Side-chain replacements in a minibinder for a PIN domain protein

The target is a PIN domain-containing protein from Streptomycetaceae.

Target sequence: MSGGYILDHTAVRALALGRPYMVARVIRSAQTAVPLYVPAVPFAQGLTESVLGEVYERLQDALAAPCFVFRALGEATCWSVAQIAHERATDIATAHAAHLALSTGLPVLTQQPDAYKRVDARIDTEQID

Starting binder sequence: MDDFDIKVVISRIDDSDSIEVEITLTDKETGKEYILRFNFDNESEMEEFKEHIDDRTEIIEIN

Predicted structure:
Amino acid sequence: MSGGYILDHTAVRALALGRPYMVARVIRSAQTAVPLYVPAVPFAQGLTESVLGEVYERLQDALAAPCFVFRALGEATCWSVAQIAHERATDIATAHAAHLALSTGLPVLTQQPDAYKRVDARIDTEQID
Amino acid sequence: MDDFDIKVVISRIDDSDSIEVEITLTDKETGKEYILRFNFDNESEMEEFKEHIDDRTEIIEIN
């Protein structure tokens, strides 16, 4: 079975703050071997919105778990992210998650599903609390 | 992705609504442990968490 979920910045923030849905999602993903993709820009933005020293260390420990797959921002991806953000008038964290959703076909975990429908109606989302 | 044994320890702190959650993922092949720690603000959040996890998950509650 293959698949996965992409965390946007709201999902990263929710996880960093220990919100129940996201904590449970980590467990479900570990149980079913379904990876959680963490794009660089959503990661940085979600951390900025939530970071306290202790929370940062706990999140760093959590992200060492192999169910998380970090997705760096390489040059080719930067071009795509910039194009999406410009053409759809959205922030670059949303654009980075959207880029991955379009390239992989995987759903985005988000508190803001309408933001992704605005980018491209083909993007599947799973709303988190 | 590797196979894991999953253990969840839920701890309640006297005179507090805060609930500590410690999740241990143990790689079945290597024995390596990954320890994840979170806090819930109240019992309602803890109950929501329980509703989203598999019944086969080992949960230990310390009151």

All structures and binding effects here are computed rather than measured, so they may be mistaken.

Q: With the starting binder as the reference, what does lysine in place of its Asp3 do?

A: Predicted binding is about the same, so the reference stays. Neither side chain at this loop position touches the target steadily, which probably explains why reversing the charge matters so little.

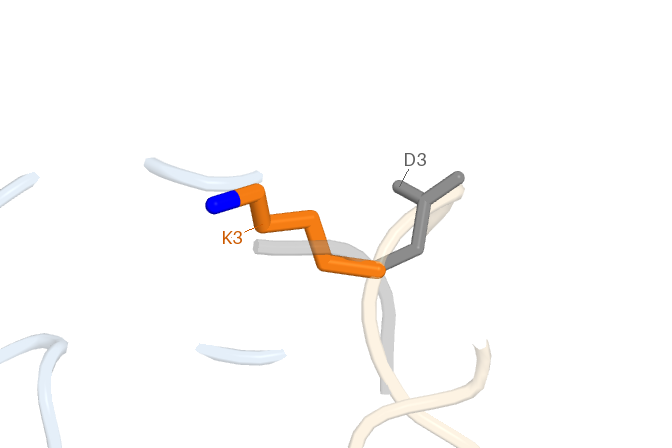
Lysine in place of binder Asp3, with no target residue near enough to draw; close-ups show old side chains in gray, new ones in orange and target residues in blue. Throughout, dashed lines are the polar contacts of just the one model drawn; the text goes by what most predictions agree on, which may be fewer bonds.

Q: What happens with tryptophan in place of Val8 and phenylalanine in place of Ile53?

A: Predicted binding is much weaker, and both are dropped. Val8, on the first strand, only grazes target Ile27, while loop residue Ile53 rests against target Ala24 and Ile27. The variant cannot be placed reliably on the target. Crowding around Ile27 is plausible, but either large ring could be responsible.

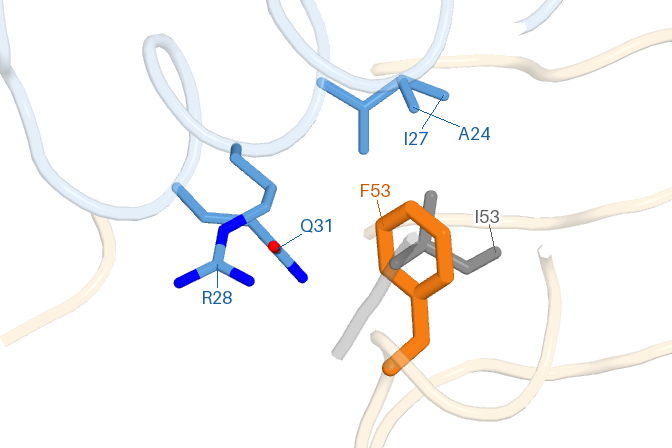
Phenylalanine in place of binder Ile53, with target Ala24, Ile27, Arg28 and Gln31.

Q: How does the binder fare with glutamate in place of Arg37 and valine in place of His52?

A: This pair makes predicted binding far weaker and is discarded. Arg37, on the third strand, lies against target Arg58. His52, in the binder's helix, touches target Tyr21 and Ala24 and has a backbone hydrogen bond to Arg28. No dependable complex emerges for the variant. Valine suits helices poorly, though its effect cannot be separated from the glutamate's.

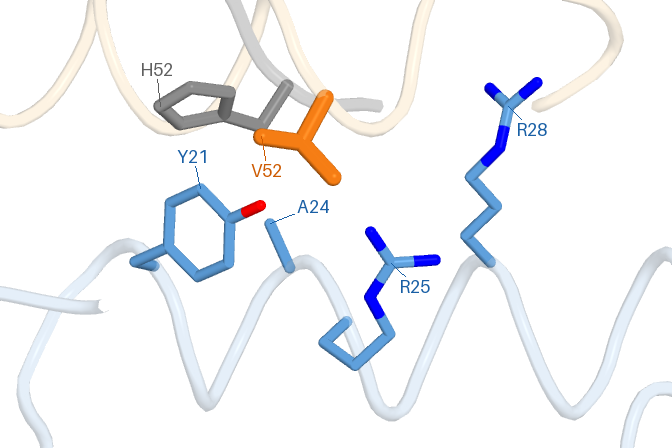
Valine in place of binder His52, with target Tyr21, Ala24, Arg25 and Arg28.

Q: What about tyrosine in place of Phe4 and arginine in place of Glu48?

A: Predicted binding hardly moves, and the reference stands. Either ring at loop position 4 meets target Pro66. In the helix, Glu48 touches target Pro20 but sits near the similarly charged Asp129. Arg48 loses the Pro20 contact and approaches target Arg19, apparently trading one repulsion for another.

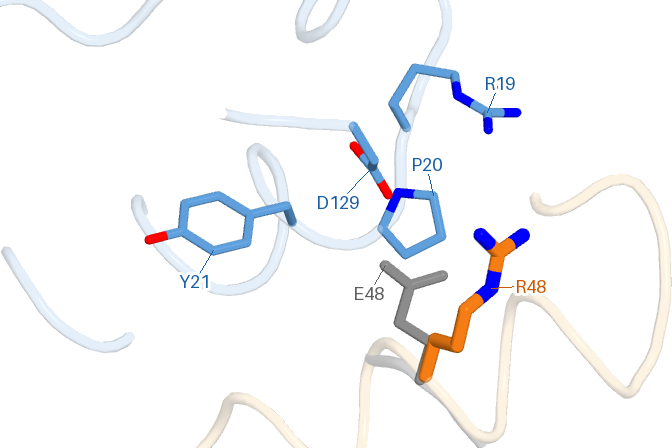
Arginine in place of binder Glu48, with target Arg19, Pro20, Tyr21 and Asp129.

Q: What is the effect of tryptophan in place of Phe49?

A: Much weaker binding is predicted, so phenylalanine stays. From the binder's helix, Phe49 covers a nonpolar patch formed by target Pro20, Val23, Ala24 and Ile27. With tryptophan the binder's position becomes uncertain, suggesting that the larger ring does not fit this space.

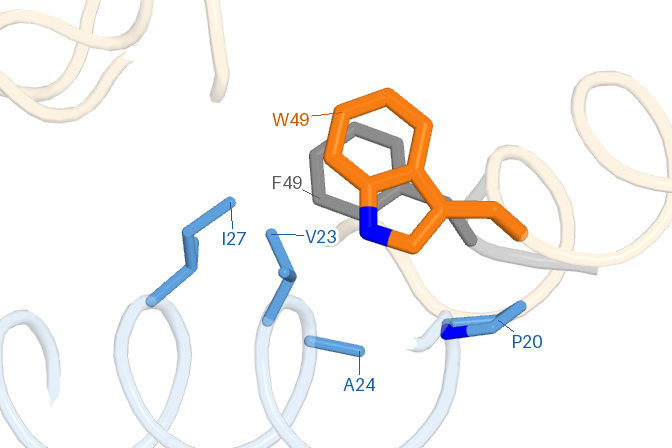
Tryptophan in place of binder Phe49, with target Pro20, Val23, Ala24 and Ile27.

Q: And glutamine in place of Phe49?

A: Predicted binding is again far weaker, and the replacement is rejected. No reliable arrangement is found, perhaps because a polar amide covers the nonpolar patch poorly. Taken with the tryptophan trial, this suggests that both size and hydrophobicity matter here.

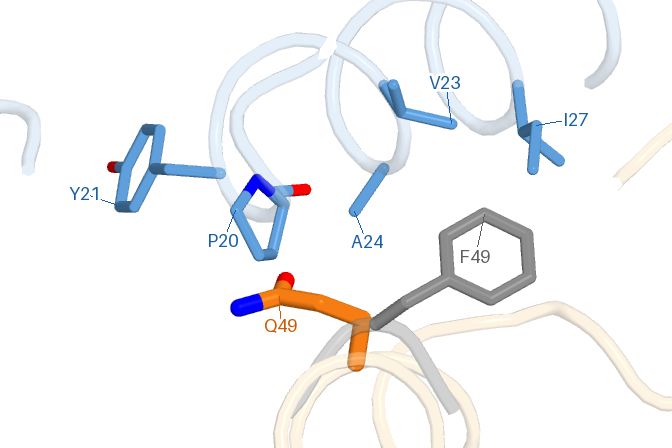
Glutamine in place of binder Phe49, with target Pro20, Tyr21, Val23, Ala24 and Ile27.

Q: What follows from arginine in place of His52 and tryptophan in place of Thr57?

A: Binding is predicted to be weaker, so neither is kept. Arg52 preserves the histidine's contacts. Trp57, in a loop, hydrogen-bonds to target Gln31 as threonine does and adds packing against Ile27, Arg28 and Gln31. However, binder Met1 loses target Ala33 and binder Ile6 loses target Ala30. The bulkier pair may displace its neighbors, so added contact need not help.

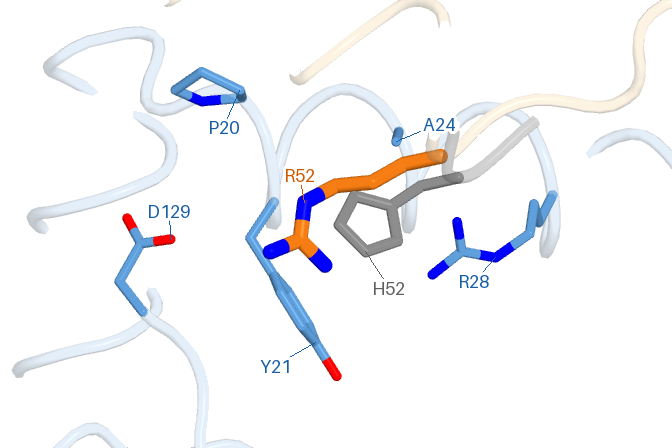
Arginine in place of binder His52, with target Pro20, Tyr21, Ala24, Arg28 and Asp129.

Q: What does tryptophan in place of Tyr34 do?

A: Predicted binding is stronger, and this design becomes the reference. On the third strand, tyrosine lies against target Ala64, Ala65 and Pro66. Tryptophan keeps Ala65 and Pro66 but leaves Ala64, while binder Leu36 gains contact with Ala65. The broader ring may settle the strand more snugly against these small nonpolar residues.

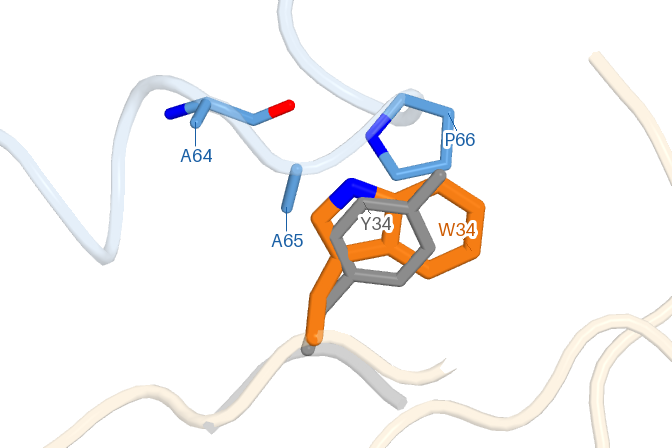
Tryptophan in place of binder Tyr34, with target Ala64, Ala65 and Pro66.

Q: What happens with isoleucine in place of Val8 and tyrosine in place of Phe38?

A: The pair leaves predicted binding much weaker and is set aside. Ile8 now reaches target Ile27 properly. On the third strand, Phe38 contacts target Leu15, Gly18, Val23 and Ala62, but tyrosine keeps only Gly18 and Val23. Binder Leu36 and Arg37 also lose target Ala65 and Arg58, respectively. A hydroxyl in a nonpolar site is a likely cause, although it is not tested alone.

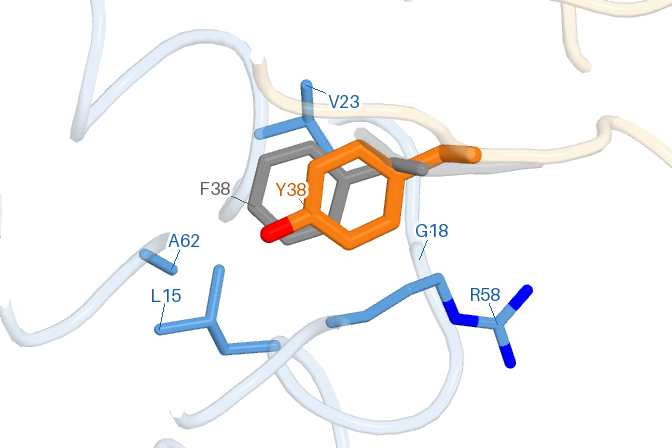
Tyrosine in place of binder Phe38, with target Leu15, Gly18, Val23, Arg58 and Ala62.

Q: How about glutamine in place of Glu20 and valine in place of Leu36?

A: Far weaker binding is predicted, and the reference is unchanged. Glu20, on the second strand, forms a salt bridge with target Arg58 in the reference, which neutral glutamine cannot. The shorter Val36 keeps target Ala62 but loses Ala65. Binder Arg37 and Asn39 also let go of Arg58, so both replacements may help loosen this edge of the sheet.

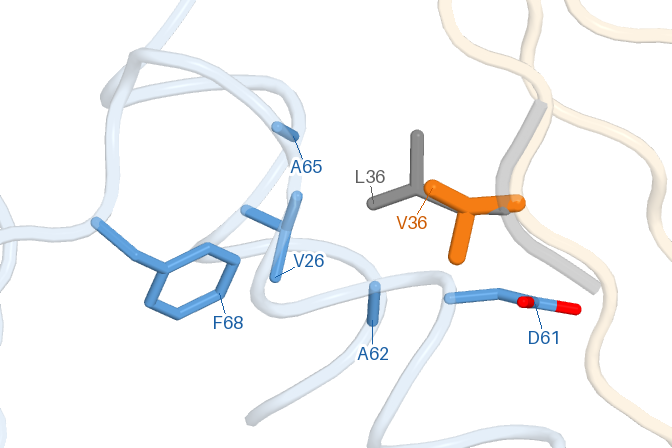
Valine in place of binder Leu36, with target Val26, Asp61, Ala62, Ala65 and Phe68.

Q: What comes of aspartate in place of Glu45 and arginine in place of Glu48?

A: Together they give stronger predicted binding and enter the reference. In the helix, Asp45 retains the glutamate's salt bridge to target Arg19 and its contact with Pro20. Arg48 stays on Pro20 and turns the repulsion from target Asp129 into a salt bridge, although it lies near Arg19 and binder Asp41 loses its own bridge there. Arg48 brings no gain alongside Tyr4 earlier, so its surroundings may matter, and neither replacement earns sole credit.

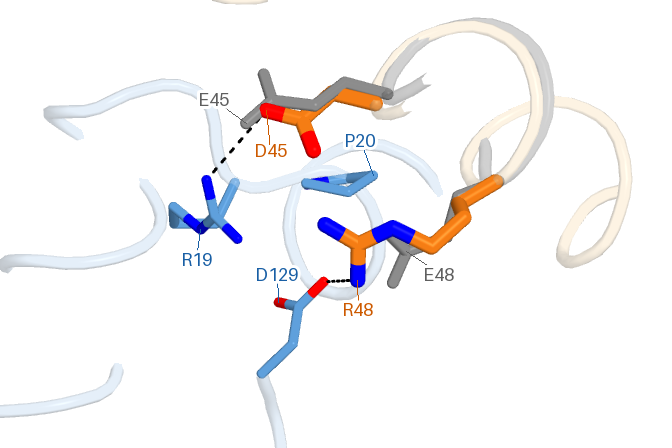
Aspartate in place of binder Glu45 and arginine in place of Glu48, with target Arg19, Pro20 and Asp129.

Q: What changes with tryptophan in place of Met1 and serine in place of Asn39?

A: Predicted binding stays much as it is, and neither is adopted. At the binder's tip, methionine touches target Ala33, Val34 and Cys67, and tryptophan extends this to Ser29, Ala30 and Pro66. On the third strand, Ser39 hydrogen-bonds to target Arg58 as asparagine does. The contacts do not explain why the wider coverage yields nothing.

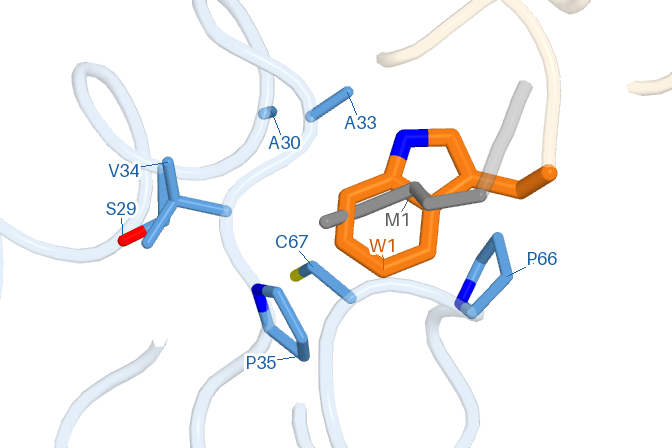
Tryptophan in place of binder Met1, with target Ser29, Ala30, Ala33, Val34, Pro35, Pro66 and Cys67.

Q: What is the result of valine in place of Ile6 and leucine in place of His52?

A: Stronger binding is predicted, and both are carried forward. On the first strand, Val6 keeps target Ile27 and Gln31 but gives up Ala30. That alanine now forms a backbone hydrogen bond with binder Phe4, and binder Asp3 reaches Gln31. Leu52 stays against target Tyr21 and Ala24 without the hydrogen bond to Arg28, while binder Arg48 no longer crowds target Arg19. Valine may let the binder's opening loop approach, and leucine suits both a helix and a nonpolar surface, but their shares are unknown.

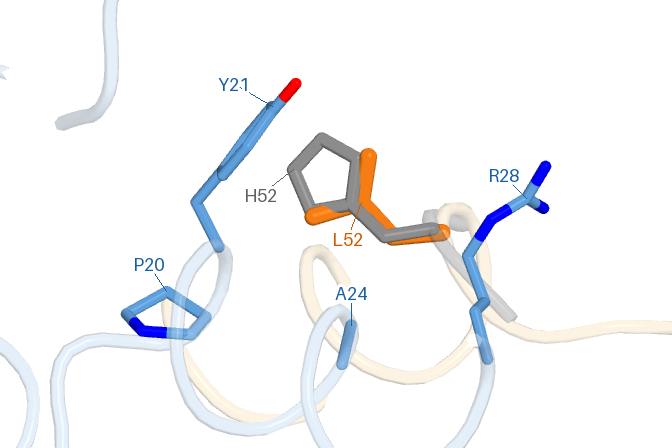
Leucine in place of binder His52, with target Pro20, Tyr21, Ala24 and Arg28.

Q: What does histidine in place of Arg37 do?

A: There is no real change in predicted binding, so arginine remains. Both side chains lie against target Arg58, which suggests that this contact does not require a full positive charge.

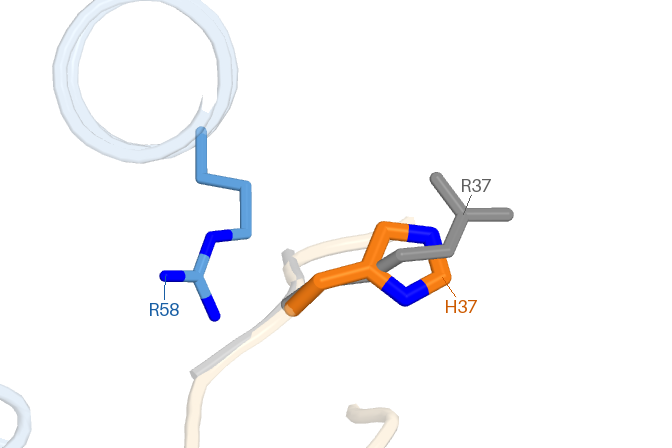
Histidine in place of binder Arg37, with target Arg58.

Q: How does the design respond to glutamine in place of Phe49 and serine in place of Leu52?

A: Predicted binding becomes much weaker, and both are rejected. In the reference, these helix residues together cover target Tyr21, Val23, Ala24 and Ile27. The polar pair yields no trustworthy complex. Gln49 alone has a similar effect earlier, so little can be concluded about serine.

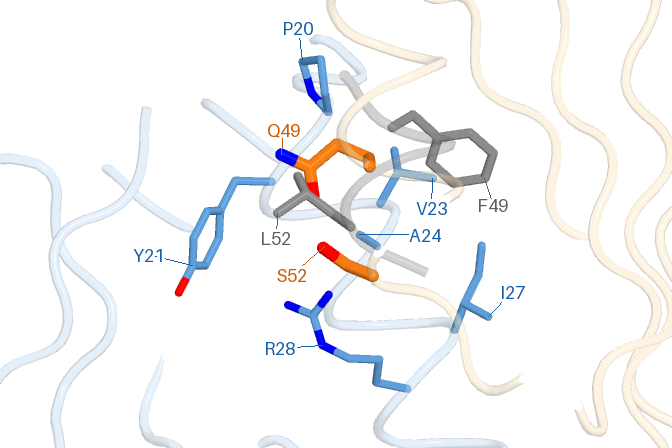
Glutamine in place of binder Phe49 and serine in place of Leu52, with target Pro20, Tyr21, Val23, Ala24, Ile27 and Arg28.

Q: What about threonine in place of Leu36?

A: Weaker predicted binding results, so leucine stays. Threonine keeps target Ala62 and touches Asp61 but loses Ala65. Binder Arg37 slips off target Arg58, though binder Trp34 gains a hydrogen bond to the backbone of target Ala64. Valine also loses Ala65, so leucine's longer reach seems to matter.

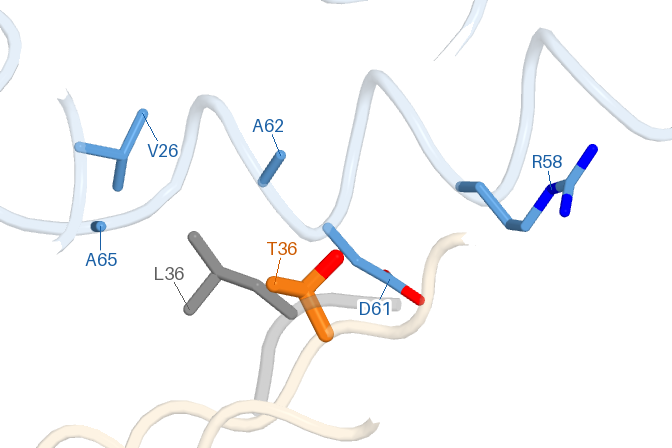
Threonine in place of binder Leu36, with target Val26, Arg58, Asp61, Ala62 and Ala65.

Q: What happens with histidine in place of Phe4 and asparagine in place of Asp54?

A: Predicted binding is essentially level, and the reference holds. His4 keeps the packing against target Ala30 and Pro66, along with the backbone hydrogen bond to Ala30, which needs no particular side chain. Loop residue 54 only skims target Gln31 in either form, so its charge probably matters little.

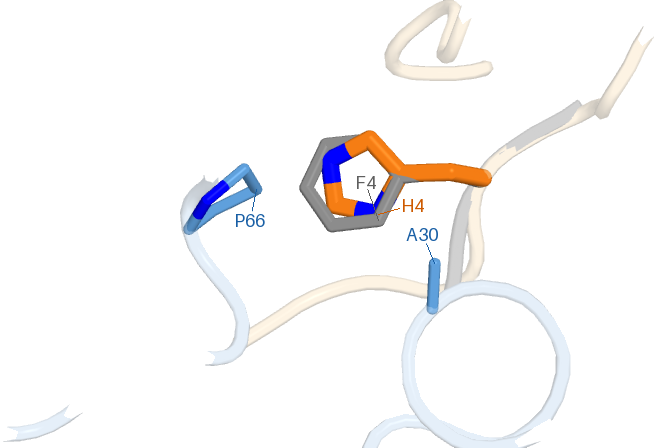
Histidine in place of binder Phe4, with target Ala30 and Pro66.

The best design is the last reference, which differs from the start by Val6, Trp34, Asp45, Arg48 and Leu52. Its predicted binding is far stronger than the starting binder's, and its interface is modelled with confidence.

Final binder sequence: MDDFDVKVVISRIDDSDSIEVEITLTDKETGKEWILRFNFDNESDMERFKELIDDRTEIIEIN

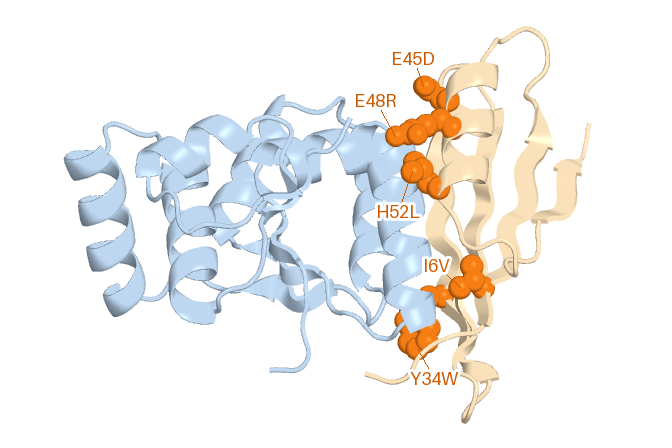
The final complex, with the target in pale blue, the binder in pale orange and side chains that differ from the start as orange spheres.

For this target, the predictions favor closely fitted nonpolar side chains at the center. Binder Phe38 and Phe49, supported by Phe40, Leu52 and Ile53, cover the target surface from Leu15 to Ile27. Trp34 and Leu36 suit the stretch around target Ala62, Ala65 and Pro66. Valine at binder position 6, adopted with Leu52, accompanies a backbone hydrogen bond to target Ala30.

At the rim, the predictions favor an acid at binder position 45 facing target Arg19, and polar partners for target Arg58, such as binder Glu20 and Asn39. Arg48 is favored together with Asp45, although its bridge to target Asp129 is absent from the final model. Binder positions 1, 3, 4 and 54 appear tolerant, and position 37 accepts histidine.

The predictions argue against a larger or polar residue at binder position 49 and a short, branched one at 36. Less certainly, since these come in pairs, they also disfavor a hydroxyl on the ring at 38, losing the charge at 20, and bulky aromatics at 8, 53 or 57.